Side-chain choices in a minibinder for a flavodoxin-like protein

The target is a flavodoxin-like domain-containing protein from Methanopyri: MRPVVFYYSETGNTEKVARAVCEATDGSMKRIETGAEDLVEGEPVFVGTPVHAFKPAKPVMRFIKENDWDGVKAAVFCTYSLYPGKTLRWMRERIERDGGEVLGELKVKGRHPVVPFLARGRPDERDLEKAASWARKVLKRV

The starting design is a helical minibinder of 86 residues: NEEENDPEMEEEIKQLEDIFEKLASGAVSKAEEKRQLKMIYNMVKQAVRSMKGGERFLKYPANMERLKRLEKLEDKLQERLDELAN

In silico complex, binder last:
């Protein structure tokens, strides 16, 4: 089963996690550039976001709102420092409301873009190993 | 339970508390202190506001304590920034 990993990243934190998930699952990865992107049906979908104002980044919220999730098996992840808020819950609830099944959630520490000592050096190799292991477990449930 | 045991959040709150004390002790110039405290204040203020609205988050007593620590820090940051504005 080859997933597609959709992600948005400004500082590289979320991209690092997306790459680890992609490599662990022998999948493909695609950066969310605009709000309207085609969802690849028939393959498991991972969706990754930085936490912006305690929610998914706007491009990710738009991506989720604009795609048809009926019958799609998905997993969601975010990168954050201090407090992720309702980011993962927002993603799960919206996908599930639109007919999808969310098989997993993961939060990963990532360095803060403004307060650089928060989560400095994160995501690190152990964070990325945890993400890889999580992604393999998600695929077993597909 | 990860909501009760959150060593990563505990560490980050401690880091924020420690850097405030270091900056307020005169470790850097007043201009640099003001700059760094404004960044920290804005982040702490936003986190406090979001946590106060987090009904599921606040069901756990440990998270209430984390919120209280951050509220105390927010007050200290505000007071020090007011002092530096004069």
């Amino acid at each position: 089963m080859r997933p597609v990993v959709f992600y948005y990243s400004e500082t590289g934190n979320t991209e690092k996690v997306a790459r680890a998930v992609c490599e662990a699952t022998d999948g493909s990865m695609k950066r969310i550039e605009t709000g309207a992107e085609d969802l690849v049906e028939g393959e498991p979908v991972f969706v990754g976001t930085p936490v912006h104002a305690f929610k998914p980044a706007k491009p990710v919220m738009r991506f989720i709102k604009e795609n048809d999730w009926d019958g799609v098996k998905a997993a969601v992840f975010c990168t954050y420092s201090l407090y992720p808020g309702k980011t993962l819950r927002w993603m799960r609830e919206r996908i599930e409301r639109d007919g999808g099944e969310v098989l997993g959630e993961l939060k990963v520490k990532g360095r803060h873009p403004v307060v650089p000592f928060l989560a400095r050096g994160r995501p690190d190799e152990r964070d990325l190993e945890k993400a890889a292991s999580w992604a393999r477990k998600v695929l077993k449930r597909v | 339970n990860e909501e009760e045991n959150d060593p990563e959040m505990e560490e980050e709150i401690k880091q924020l508390e420690d850097i405030f004390e270091k900056l307020a002790s005169g470790a850097v110039s007043k201009a640099e202190e003001k700059r760094q405290l404004k960044m920290i204040y804005n982040m702490v203020k936003q986190a406090v506001r979001s946590m106060k609205g987090g009904e599921r988050f606040l069901k756990y007593p440990a998270n209430m304590e984390r919120l209280k620590r951050l509220e105390k820090l927010e007050d200290k940051l505000q007071e020090r920034l007011d002092e530096l504005a004069n």

The site consists mostly of target loops. They present nonpolar and aromatic side chains, including Phe54, Leu82, Tyr83, Val115, Phe117 and Leu118, along with His112. The target also brings charge to the site, positive at Lys86, Arg89, Lys109 and Arg122 and negative at Glu93.

All structures here are computer models, and the effects on binding are predicted from them rather than measured. Each variant makes one mutation in the binder and is compared with the parent sequence, meaning the best design up to that point. A mutation carries forward only when it improves on that parent.

1. What happens on changing alanine 47 to leucine, in helix 2? Prediction: The variant is expected to bind worse. Ala47 only grazes the target's Phe54 and Leu82, and with leucine the binder has no reliably modelled position on the target. A light contact need not mean spare room, and the larger side chain may simply not fit.

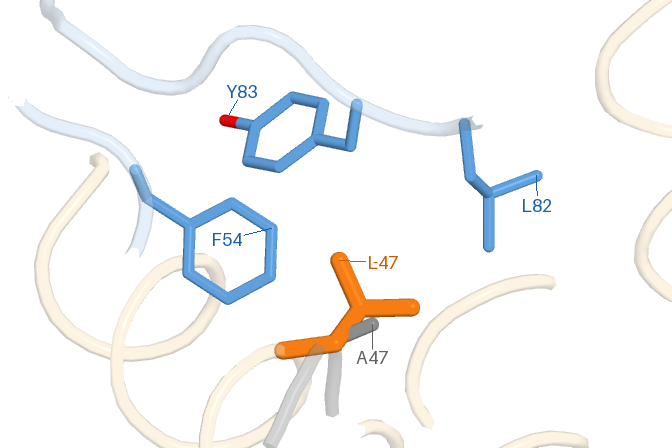
Alanine 47 to leucine near target Phe54, Leu82 and Tyr83, with the old side chain in gray, the new one in orange and target residues in blue. Throughout, dashed lines are the polar contacts of just the one model drawn; the description keeps to bonds found in a majority of the models.

2. How does the binder respond to changing methionine 51 to tyrosine, further along helix 2? Prediction: It is modelled to bind far worse. Met51 rests against the target's Tyr83, whereas the variant yields no trustworthy complex. A rigid ring with a hydroxyl may be unable to settle where the flexible methionine does.

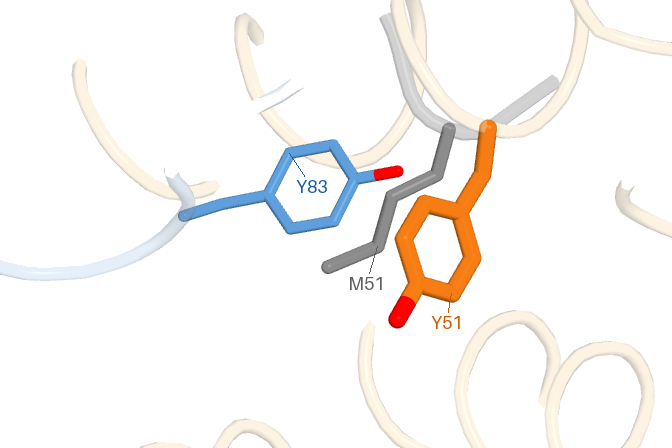
Methionine 51 to tyrosine, beside target Tyr83.

3. In helix 3, what is the effect of mutating arginine 56 to tyrosine? Prediction: Computed binding stays about the same. Arg56 lies against the target's Arg89, placing like charges close together. Tyrosine removes that repulsion but keeps little of the contact, so the two effects may cancel.

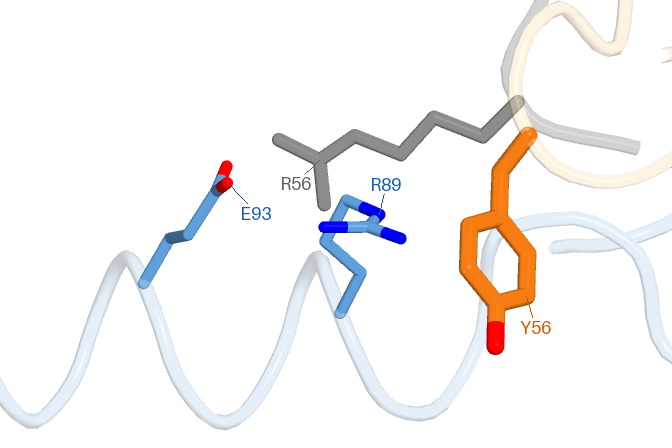
Arginine 56 to tyrosine, with target Arg89 and Glu93.

4. What about changing methionine 51 to leucine? Prediction: This variant is predicted to bind far worse. The parent's contact between Met51 and target Tyr83 gives way to a complex too uncertain to interpret. Leucine is similarly sized and nonpolar, which suggests that methionine's unbranched shape and reach matter here.

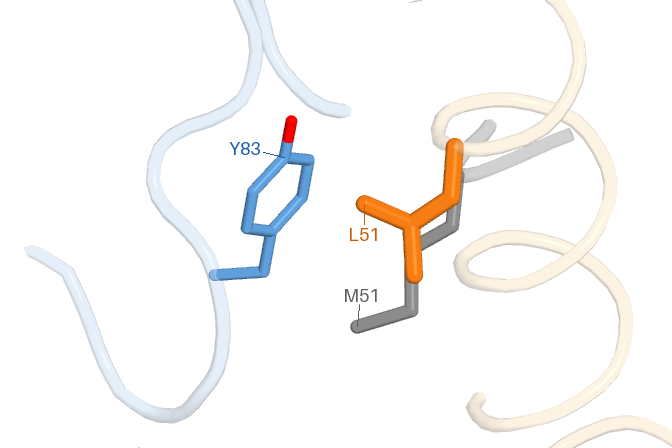
Methionine 51 to leucine, next to target Tyr83.

5. What follows from changing glycine 54 to aspartate, in the loop after helix 2? Prediction: The variant is expected to bind far better, and it becomes the parent sequence. Glycine hardly reaches the target's Tyr83. Aspartate hydrogen-bonds to that tyrosine, lies against target Lys86 and forms a salt bridge with target Arg89. A short acidic side chain appears well matched to this positive patch, even though the binder's Ser50 loses contact with Tyr83.

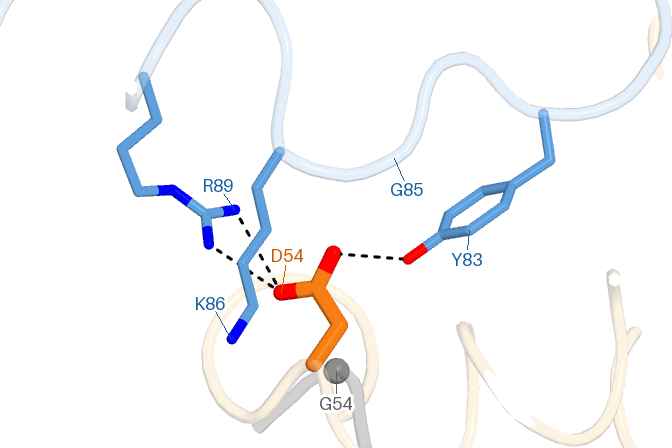
Glycine 54 to aspartate, among target Tyr83, Gly85, Lys86 and Arg89.

6. With Asp54 now in the binder, how does phenylalanine 57 to isoleucine fare in helix 3? Prediction: Modelled binding is worse. Isoleucine still meets the target's Tyr83, but the binder's Asp54 loses its hydrogen bond to that residue. Added contacts from binder Met43 to target Val115 and from binder Ser50 to Tyr83 do not compensate. The flat phenyl ring may be a better partner for the tyrosine.

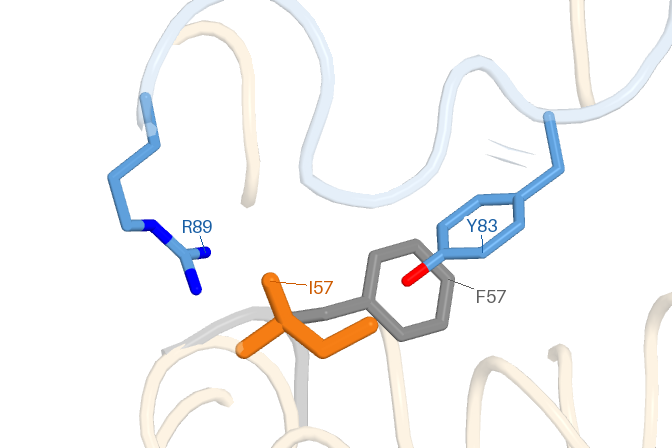
Phenylalanine 57 to isoleucine, with target Tyr83 and Arg89.

7. Back in helix 2, what comes of changing methionine 51 to phenylalanine? Prediction: The binder is predicted to bind worse. The ring keeps methionine's contact with target Tyr83, while the binder's Leu16 parts from target Leu82. Taken with tyrosine and leucine, this points to a position suited to a slender, flexible side chain.

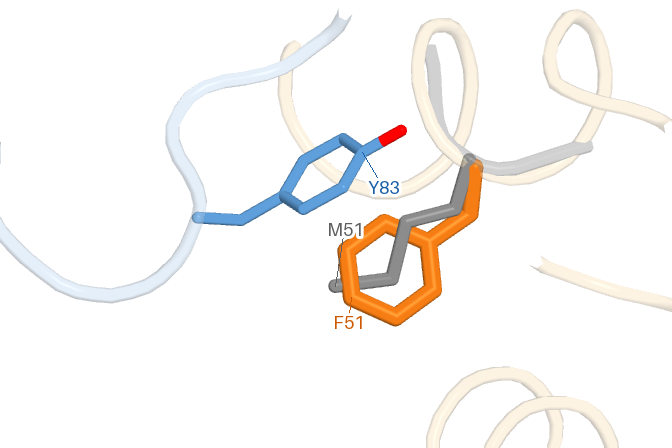
Methionine 51 to phenylalanine, alongside target Tyr83.

8. In helix 1, what does mutating methionine 9 to phenylalanine do? Prediction: Expected binding is essentially unchanged. Met9 touches the target's Leu82 and Tyr83, and phenylalanine retains only Leu82. Elsewhere, binder Met43 picks up target Val115 and binder Ser50 picks up Tyr83, perhaps balancing the loss.

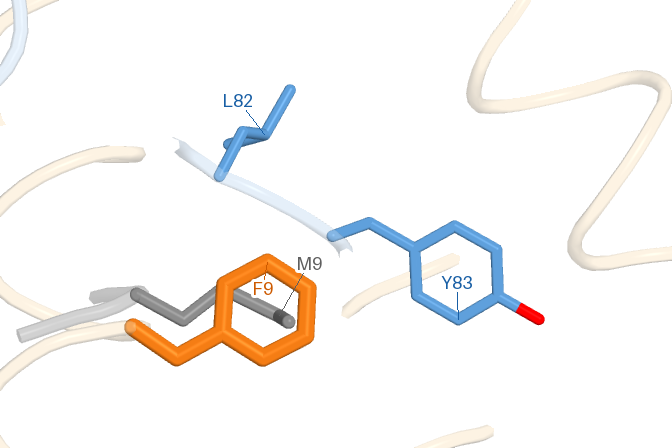
Methionine 9 to phenylalanine, near target Leu82 and Tyr83.

9. How does phenylalanine 57 to leucine compare with the parent sequence? Prediction: It is computed to bind worse. Leucine stays against target Tyr83, but the binder's Met9 no longer reaches that ring. Both aliphatic replacements at position 57 disturb another contact with Tyr83, so phenylalanine may help organize the binder around it.

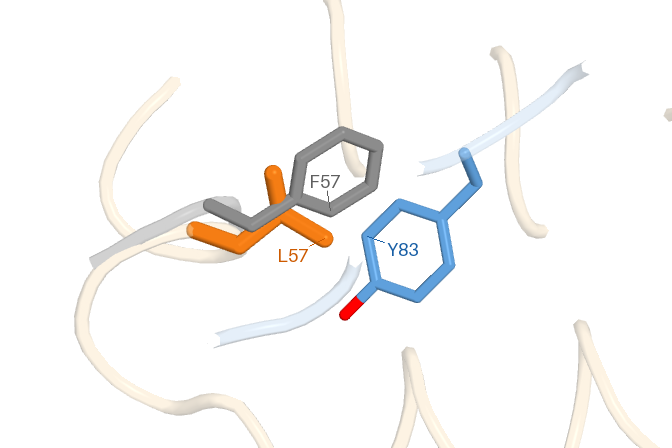
Phenylalanine 57 to leucine, beside target Tyr83.

10. What is the result of changing leucine 16 to valine, in helix 1? Prediction: The variant is expected to bind about as well as its parent. Leu16 spans the target's Leu82, Phe117 and Leu118, while the shorter valine reaches only Leu118. Binder Met9 also loses Leu82. A new hydrogen bond from binder Glu12 to target Ser81, and contact between binder Ser50 and target Tyr83, may make up the difference.

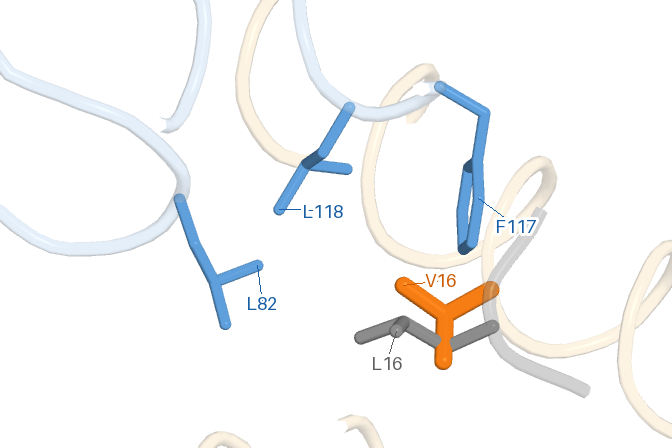
Leucine 16 to valine, facing target Leu82, Phe117 and Leu118.

11. Earlier in helix 1, what happens with glutamate 8 to lysine? Prediction: This one is modelled to bind worse. Glu8 lies along the target's Lys109 and forms a salt bridge with its Arg122. Lysine gives up both and puts a positive charge near the arginine, a likely source of repulsion. New hydrogen bonds from binder Glu3 and Asp6 to target Lys107 and Tyr80, respectively, do not rescue it.

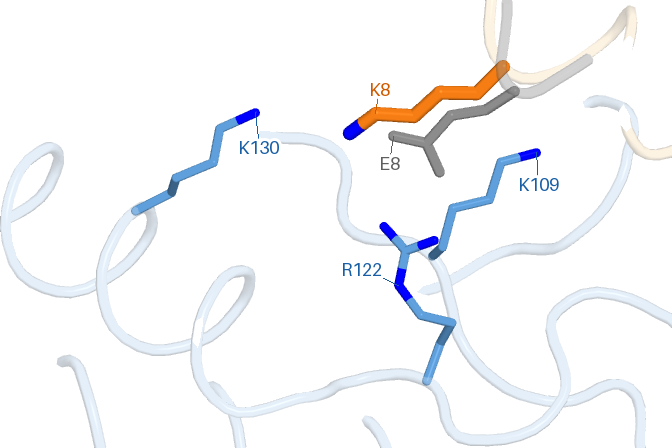
Glutamate 8 to lysine, with target Lys109, Arg122 and Lys130.

12. Where does changing arginine 56 to glutamine leave the binder? Prediction: There is no appreciable change in predicted binding. Glutamine stays against target Arg89 without the charge repulsion, but forfeits the salt bridge that Arg56 makes with target Glu93 in this parent. As with tyrosine, gains and losses seem to even out.

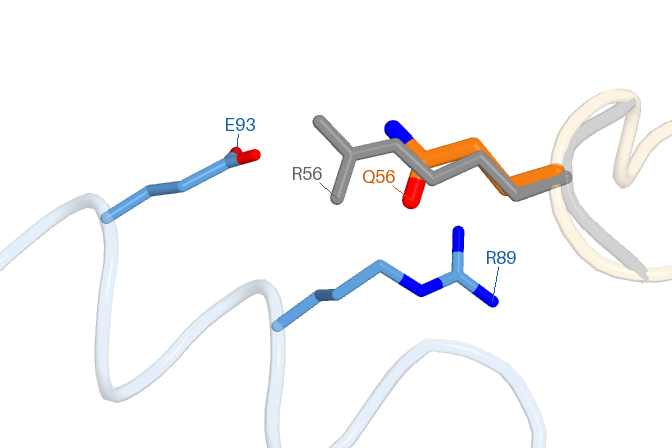
Arginine 56 to glutamine, near target Arg89 and Glu93.

13. In the binder's loop, what is the effect of aspartate 54 to glutamate? Prediction: The longer acid is predicted to bind worse. The salt bridge to target Arg89 survives, but the hydrogen bond to target Tyr83 and the contact with target Lys86 disappear. Binder Gly53 also loses its backbone hydrogen bond to Lys86. Since the charge is unchanged, side-chain length probably makes the difference.

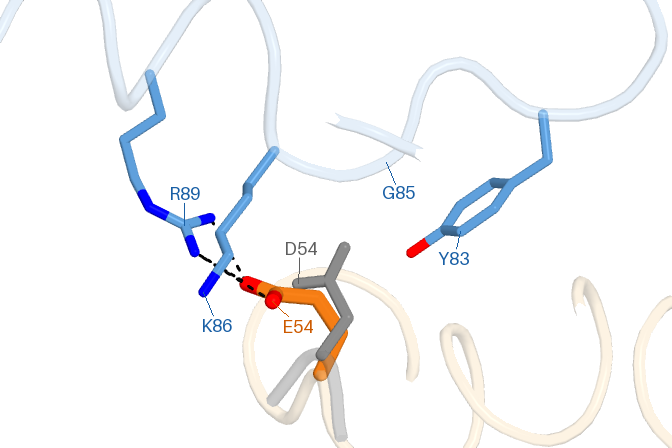
Aspartate 54 to glutamate, among target Tyr83, Gly85, Lys86 and Arg89.

14. How does glutamate 12 to tryptophan play out in helix 1? Prediction: Far worse binding is expected. Glu12 hydrogen-bonds to the target backbone at Leu82 and Ala119, pairs with the charge of target Lys109 and nestles against target Leu118. The variant cannot be placed on the target with confidence. Tryptophan has no carboxylate to reproduce this network, and its bulk may also interfere.

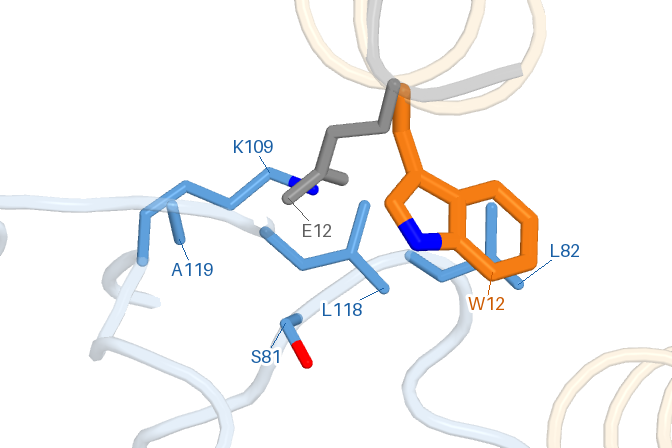
Glutamate 12 to tryptophan, overlaid on the parent's pose, with target Ser81, Leu82, Lys109, Leu118 and Ala119.

15. In helix 2, what comes of mutating methionine 43 to phenylalanine? Prediction: The variant is predicted to bind better and takes over as the parent sequence. Met43 touches the target's His112 and Leu118. Phenylalanine keeps those and extends to target Phe54, Leu82 and Val115, apparently filling a largely nonpolar hollow more completely. Meanwhile, binder Asp54 settles against target Tyr83, and binder Leu16 loses contact with Leu82.

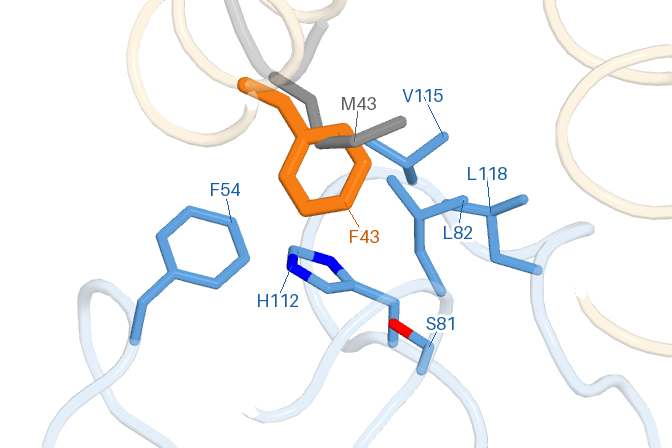
Methionine 43 to phenylalanine, with target Phe54, Ser81, Leu82, His112, Val115 and Leu118.

16. What about changing leucine 70 to lysine, in helix 4? Prediction: Computed binding is far worse. Leu70 only brushes the target's Leu82, yet the lysine variant has no dependable bound arrangement. So slight a contact does not explain the result. One possibility is that leucine supports the binder's own hydrophobic core, where a charge would be costly.

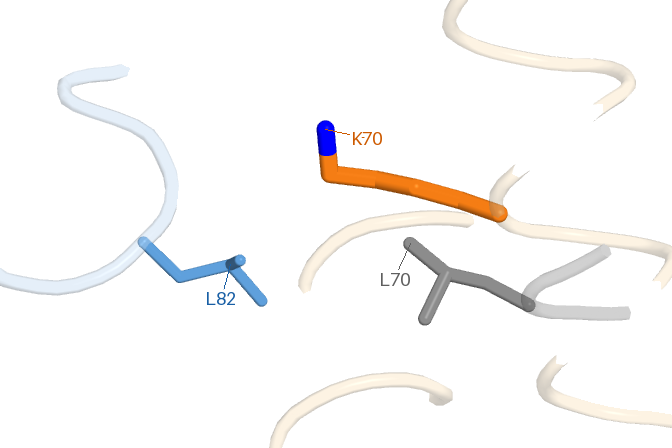
Leucine 70 to lysine, near target Leu82.

17. How does the binder take glutamine 15 to leucine, in helix 1? Prediction: It is modelled to bind much as before. Either side chain rests on the target's Phe117, and in the variant binder Ile40 reaches that ring too. Extra nonpolar surface here seems to add little.

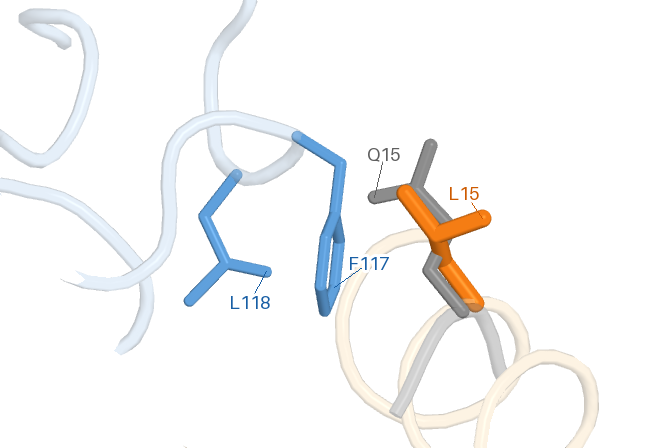
Glutamine 15 to leucine, beside target Phe117 and Leu118.

18. What does changing phenylalanine 43 to tryptophan do? Prediction: The variant is expected to bind worse. Tryptophan retains the target's Phe54, Leu82, His112 and Leu118 and adds a hydrogen bond to His112, but loses target Val115. Binder Glu12 also loses its hydrogen bond to the backbone of target Ala119. The larger ring may shift the interface, at a cost that new polar contacts from binder Glu3 and Asp6 do not repay.

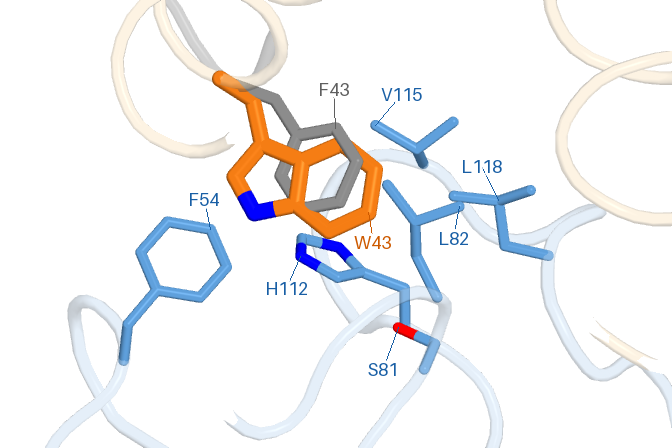
Phenylalanine 43 to tryptophan, with target Phe54, Ser81, Leu82, His112, Val115 and Leu118.

The best design of the series is variant 15, which combines glycine 54 to aspartate with methionine 43 to phenylalanine. It is predicted to bind far better than the starting design, and its interface is modelled with confidence.

Its sequence is: NEEENDPEMEEEIKQLEDIFEKLASGAVSKAEEKRQLKMIYNFVKQAVRSMKGDERFLKYPANMERLKRLEKLEDKLQERLDELAN

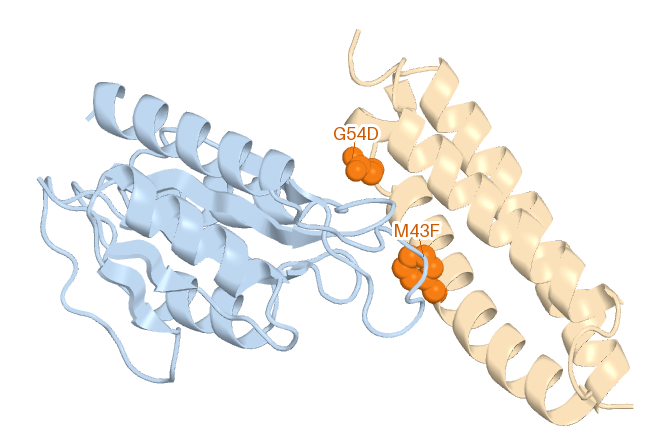
The whole final complex, with the target in pale blue, the binder in pale orange and the changed side chains, Phe43 and Asp54, as orange spheres.

For this target, the predictions favor nonpolar packing combined with well-placed acids. At binder position 43, phenylalanine suits the hollow lined by target Phe54, Leu82, His112, Val115 and Leu118 better than methionine or tryptophan does. Around target Tyr83, the preferred binder residues are a flexible methionine at 51, an aromatic phenylalanine at 57 and a short aspartate at 54, which also pairs with target Arg89. In helix 1, the binder's Glu8 and Glu12 complement target Arg122 and Lys109, with Glu12 also holding the target backbone. Binder positions 9, 15, 16 and 56 tolerate the replacements tried, without a predicted gain.

The predictions argue against a positive charge at binder position 8 or 70, a bulky ring at 12, leucine in place of the small Ala47, and a longer acid at 54. They also discourage treating hydrophobic residues as interchangeable next to target Tyr83, where branched or aromatic side chains at 51 and aliphatic ones at 57 are all expected to bind worse.